# Side-chain swaps in a minibinder against a bacterial phytanoyl-CoA dioxygenase

The target was a phytanoyl-CoA dioxygenase from Gammaproteobacteria. Its site combined loops and helical stretches, with aromatic and aliphatic side chains lying among charged ones.

Target sequence: MSTPLPAIGFNPRPRIEMLRFNAQSSCLVVDDALLDPDALRRYATARRGDFVQAPFNAYPGIELPMPLEFSARLQDFFDRHIRGSLGGRRTVKMNSRLAMVTTPSDALEPRQRICHRDSAWIDPAQAIAASVLYLFEDECLGGTSFYRPRLPEDAINRLVHDSSVMDRASFDARHPSIAQGYMGESNDYFERIGRVPARWNRMIFYDGRLFHSGEVGNARALTGDPRAGRLTLNGFFTCSRPAG

Starting binder, a helical design of 93 residues: MRASAERRAKVYQIAAEQLKKDPEWPELLRNIEDLSRDELRALAREAYARRSRGGRLSEESRAAYAALESAINLDDEEEFEEFKRAVAEALRR

All structures and binding changes were computed rather than measured, with outcomes reflecting how a structure prediction model rated each interface. Each variant made one swap in the best design so far, called the reference, and was compared with it.

## 1. M1Q

The binder's first residue, M1, sat in a loop with no consistent hold on the target. Swapping it for glutamine left predicted binding about the same. Q1 only grazed target S170, which suggested that the chain end contributed little. The starting design remained the reference.

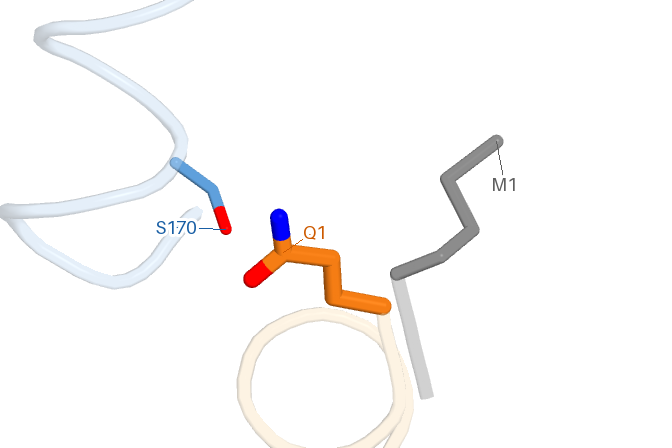
M1Q beside target S170, with the old side chain in gray, the new one in orange and the target in blue. The close-ups each come from a single predicted structure, whose polar contacts are dashed; the text counts only contacts that most of the models share.

## 2. R45Q

R45, in binder helix 3, lightly brushed target W121 and I122. Glutamine here was predicted to be harmless, though with no clear advantage it was not kept. Q45 rested against W121, so the positive charge seemed dispensable when another flexible polar side chain took its place.

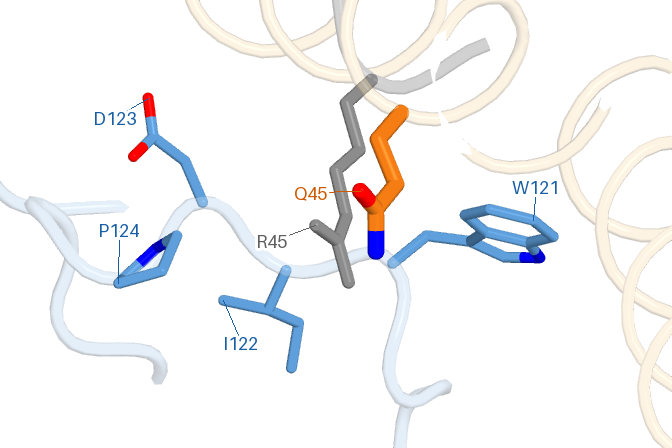
R45Q with target W121, I122, D123 and P124.

## 3. E69L

In binder helix 4, E69 hydrogen-bonded to target S119 and lay against W121. The variant with leucine ranked worse and was dropped. It could not be placed reliably on the target, leaving no new contacts to interpret. Leucine's side chain cannot form hydrogen bonds, so losing the link to S119 was a plausible cost.

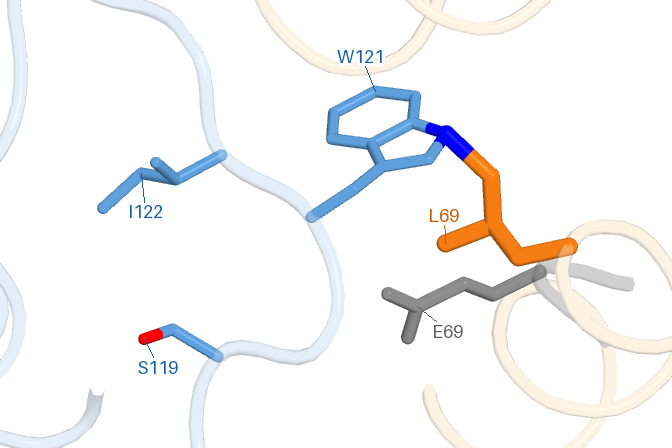
E69L with target S119, W121 and I122.

## 4. R45V

This swap put valine in place of binder R45, at the fringe of target W121 and I122. Predicted affinity fell, and arginine stayed. The modelled binding arrangement was uncertain. Since glutamine had been tolerated, lost charge was an unlikely explanation. Valine is short and branches close to the backbone, so it may have lacked the reach or suited the helix poorly.

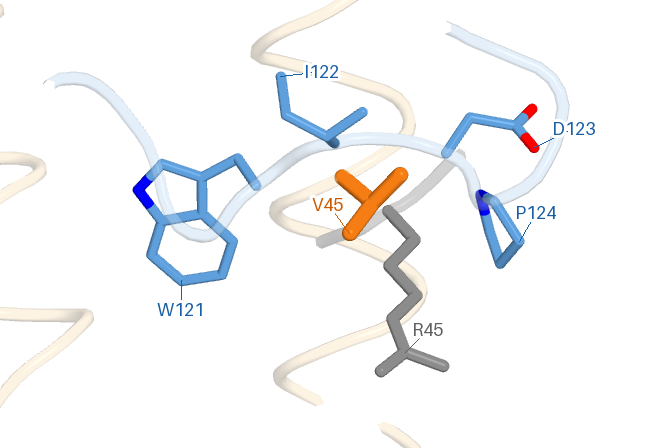
R45V near target W121, I122, D123 and P124.

## 5. R7H

R7, in binder helix 1, formed a salt bridge with target E109, lay against V165, M166 and D167, and hydrogen-bonded to the M166 backbone. With histidine there, predicted binding was stronger, and R7H became the reference.

H7 gave up the salt bridge, stayed against M166 and hydrogen-bonded to the V165 backbone. Binder S70 and E79 also gained hydrogen bonds to target H161, although the E79 bond had appeared in neutral variants too. A compact polar ring may have fitted this edge of the site better than a long arginine.

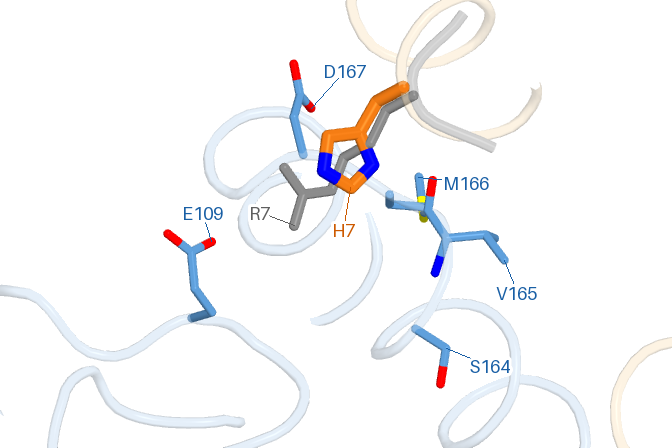
R7H among target E109, S164, V165, M166 and D167.

## 6. N73T

Binder N73, at the end of helix 4, made glancing contact with target N157. The threonine variant ranked about level with the reference and was not adopted. T73 touched N157 just as lightly. The hydrogen bond from binder H7 to target V165 disappeared without evident cost, suggesting that this bond alone did not explain the benefit of histidine.

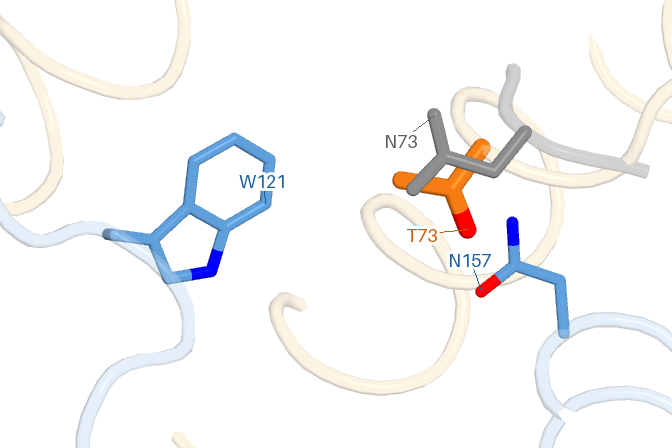
N73T with target W121 and N157.

## 7. R8M

R8, in binder helix 1, leaned on target V165, and their backbones shared a hydrogen bond. Methionine in its place was predicted to be very harmful, so R8 was retained. No dependable bound arrangement emerged. Methionine could in principle make the same backbone bond, which pointed to a role for arginine's charge or polar tip, though the contacts did not reveal one.

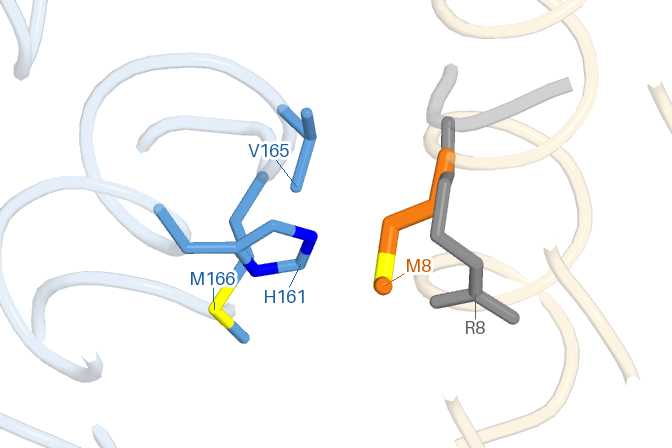
R8M with target H161, V165 and M166.

## 8. L68N

Asparagine replaced binder L68, which sat against target W121 from helix 4. This variant was predicted to bind far worse and was discarded. Its position on the target was unresolved. Asparagine is close to leucine in size but polar, so the swap probably removed a hydrophobic contact with the tryptophan ring, and it may also have weakened the helix.

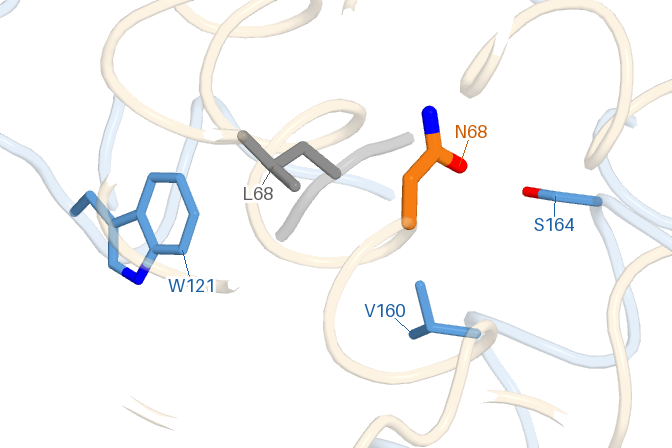
L68N, laid onto the earlier design's pose, with target W121, V160 and S164.

## 9. E69R

In the R7H reference, binder E69 hydrogen-bonded to target S119 and the A120 backbone while contacting A120 and W121. Reversing its charge with arginine weakened predicted binding, and the reference stood. The complex was too uncertain to read. Arginine's side chain donates hydrogen bonds where glutamate's accepts them, so it probably could not serve the same partners.

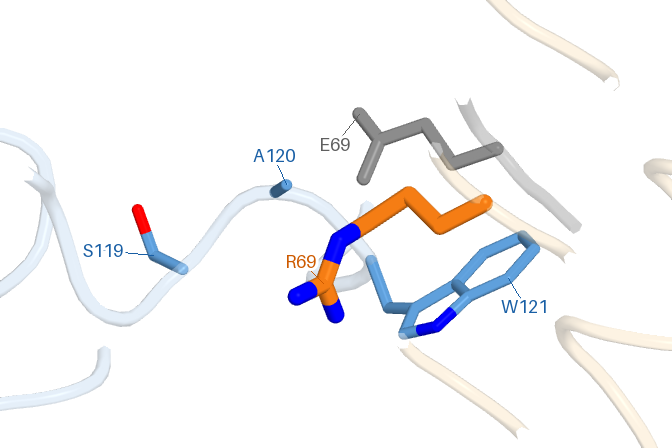
E69R beside target S119, A120 and W121.

## 10. E69W

Tryptophan next took the place of binder E69 and its contacts with target S119, A120 and W121. Predicted affinity fell sharply, and the swap was set aside. The model found no convincing placement for the binder. The large ring lacked glutamate's hydrogen-bond acceptors and may also have crowded the target loop.

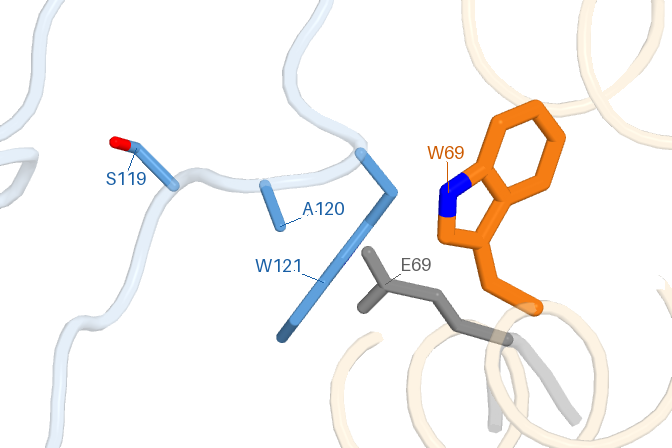
E69W beside target S119, A120 and W121.

## 11. L74F

L74, in the loop after binder helix 4, nestled against target R158 and H161. Swapping in phenylalanine gave a variant that ranked worse, so leucine stayed.

F74 touched the same two residues, and binder E69 gained a hydrogen bond to target W121. Helix 1, however, lost the hydrogen bonds from binder H7 and R8 to target V165 and from binder Y12 to target H161. The bulkier ring may have shifted the binder enough to loosen another part of the interface.

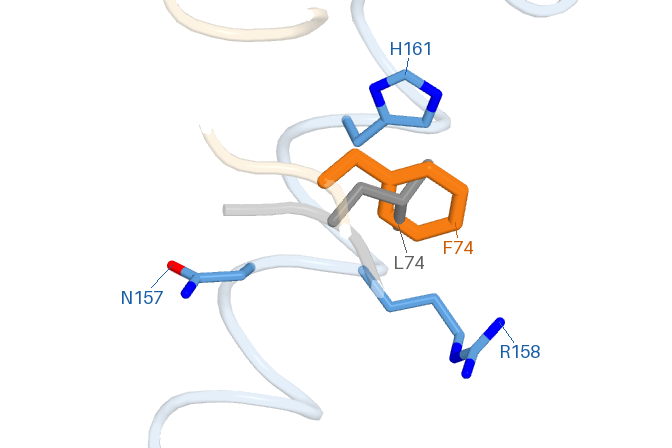
L74F with target N157, R158 and H161.

## 12. S52R

Binder S52, in helix 3, had no persistent target contact in this reference. Arginine at that position was predicted to be harmful and was not carried forward. R52 only skimmed target K93, I122 and T238. Bringing a positive charge near K93 might have been unfavorable, but such faint contacts did not settle the cause.

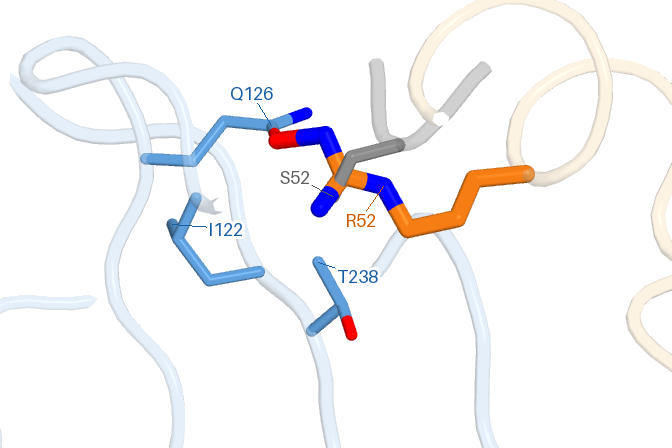
S52R with target I122, Q126 and T238.

## 13. E69N

This swap put a shorter, neutral asparagine at binder E69, which had hydrogen-bonded to target S119 and A120 and touched W121. Predicted binding was weaker, and glutamate remained.

N69 still lay against W121 but made neither hydrogen bond. Together with the leucine, arginine and tryptophan variants, this suggested that the target loop favored glutamate's combination of reach and negative charge, and that polarity alone was insufficient.

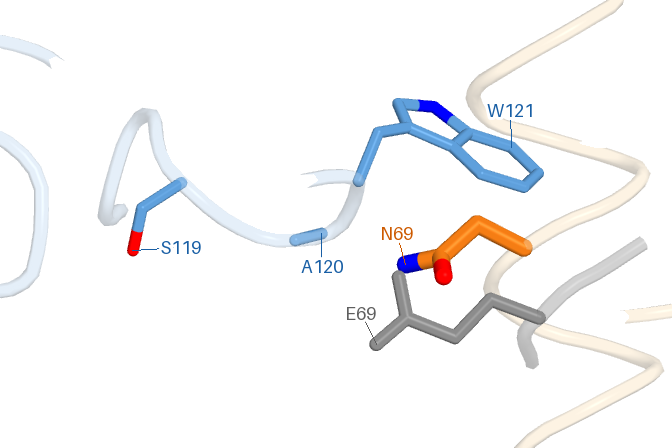
E69N beside target S119, A120 and W121.

## 14. E79D

From binder helix 5, E79 formed a salt bridge with target R158 and a hydrogen bond with H161. Shortening it to aspartate lowered predicted affinity, leaving the reference unchanged. There was no trustworthy model of the new contacts. Because aspartate kept the charge, the likely cost was its shorter reach, perhaps along with its weaker preference for helices.

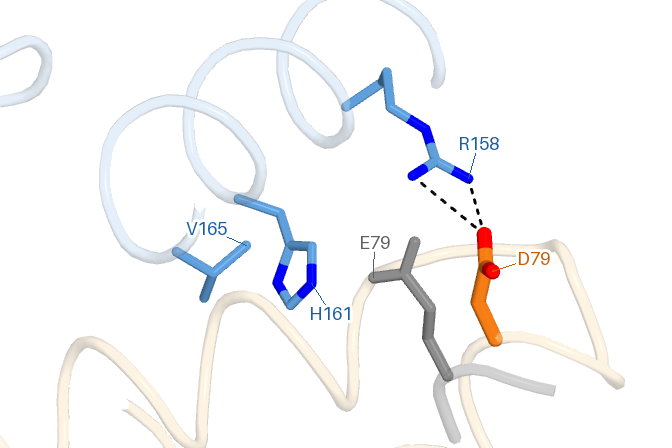
E79D with target R158, H161 and V165.

## 15. H7M

Binder H7 rested on target M166 and hydrogen-bonded to the V165 backbone. With methionine substituted, the design ranked far worse, and histidine was kept. The binder had no well-defined position in the prediction. Both histidine and arginine had offered polar nitrogens to the backbone in this part of the target, so a hydrophobic side chain may have been a poor match.

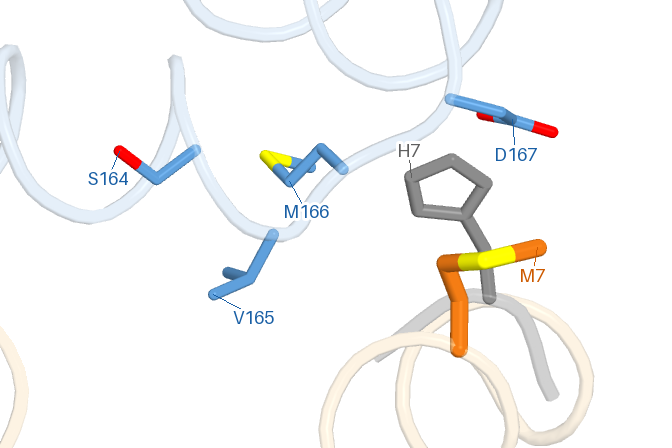
H7M, laid onto the earlier design's pose, with target S164, V165, M166 and D167.

## 16. A67I

A67, in binder helix 4, made no lasting contact with the target. Changing it to isoleucine made predicted binding much stronger, and the design carrying R7H and A67I became the reference.

I67 reached target F56, R111 and S164, but only lightly, while binder R62 came near the similarly charged target K93. The larger hydrophobic side chain may have filled a gap left by alanine or steadied the binder's helices. These modest contacts did not fully explain the size of the gain.

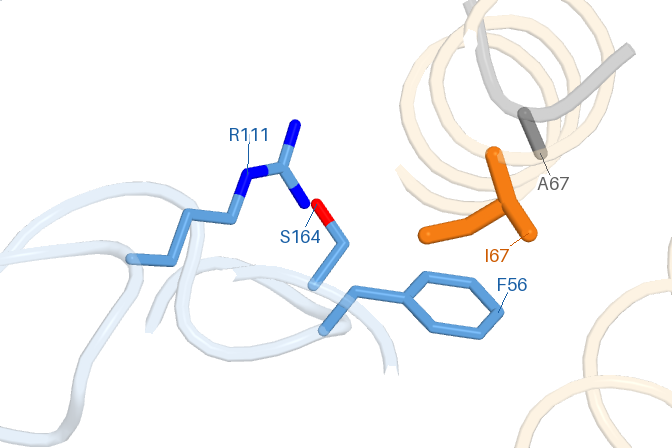
A67I with target F56, R111 and S164.

## 17. I14A

Binder I14, in helix 1, lay against target F56. Trimming it to alanine was predicted to be harmless, and the reference kept isoleucine. A14 still contacted F56. Other binder residues also bordered that ring, which may have made extra bulk at this position unnecessary.

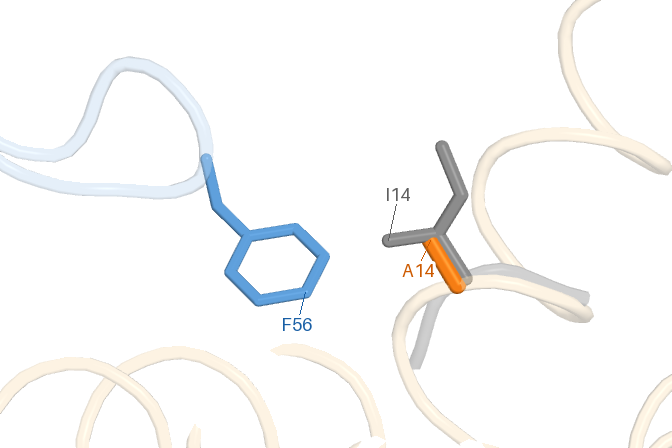
I14A next to target F56.

## 18. L74K

Lysine replaced binder L74, the loop residue lying against target R158 and H161. The variant was predicted to bind much worse and was not kept. Its docking was unreliable, but a positive charge beside R158 would probably have been repelled, on top of the loss of leucine's hydrophobic fit. With the phenylalanine result, this suggested that both size and nonpolar character mattered here.

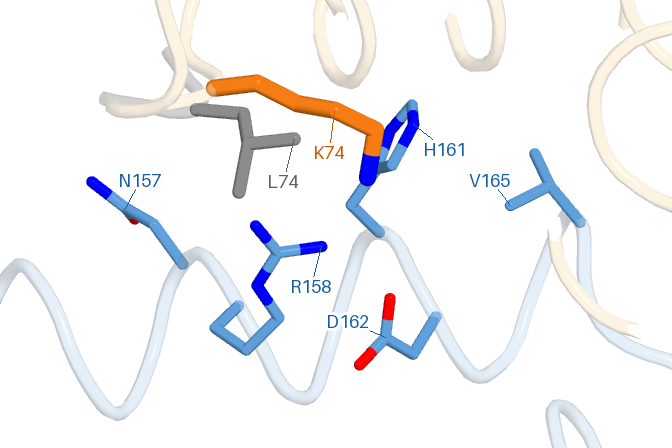
L74K, laid onto the earlier design's pose, with target N157, R158, H161, D162 and V165.

## The final design

The best design overall carried R7H and A67I. It ranked far better than the start, and its interface was predicted with confidence.

Final sequence: MRASAEHRAKVYQIAAEQLKKDPEWPELLRNIEDLSRDELRALAREAYARRSRGGRLSEESRAAYAILESAINLDDEEEFEEFKRAVAEALRR

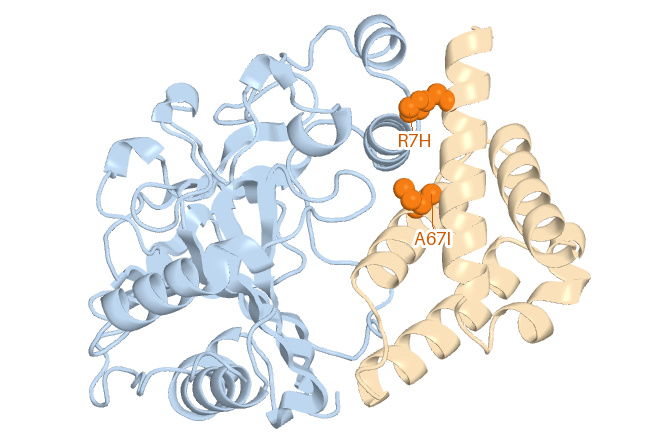
The whole final complex, with the target in pale blue, the binder in pale orange and the side chains changed by R7H and A67I as orange spheres.

## What this target wants from a binder

The predictions favored nonpolar contact around two target aromatics. W121 was surrounded by binder A44, R45, Y48, Y65, L68, E69 and I72. There, leucine was strongly preferred to asparagine at 68, and 45 accepted arginine or glutamine better than valine. Target F56 met binder I14, A15, A63 and A64, with I67 close by. Isoleucine instead of alanine was predicted to help greatly at 67 and to matter little at 14.

Acidic binder residues were favored at their full length. E69, by the target loop from S119 to W121, outranked every replacement tried, although its hydrogen bonds were absent from the final model. E79 paired with target R158 and did better than aspartate. Binder D76 and E59 formed salt bridges with target R158 and R97 respectively, and binder Y12 and S70 hydrogen-bonded to target H161, but those positions were never varied.

Near target V165 and M166, the predictions favored polar binder side chains, histidine at 7 and arginine at 8, and strongly disfavored methionine at either. Against target R158 and H161, they favored a medium-sized aliphatic residue at binder position 74, where a bulky ring and especially a positive charge were the things to avoid.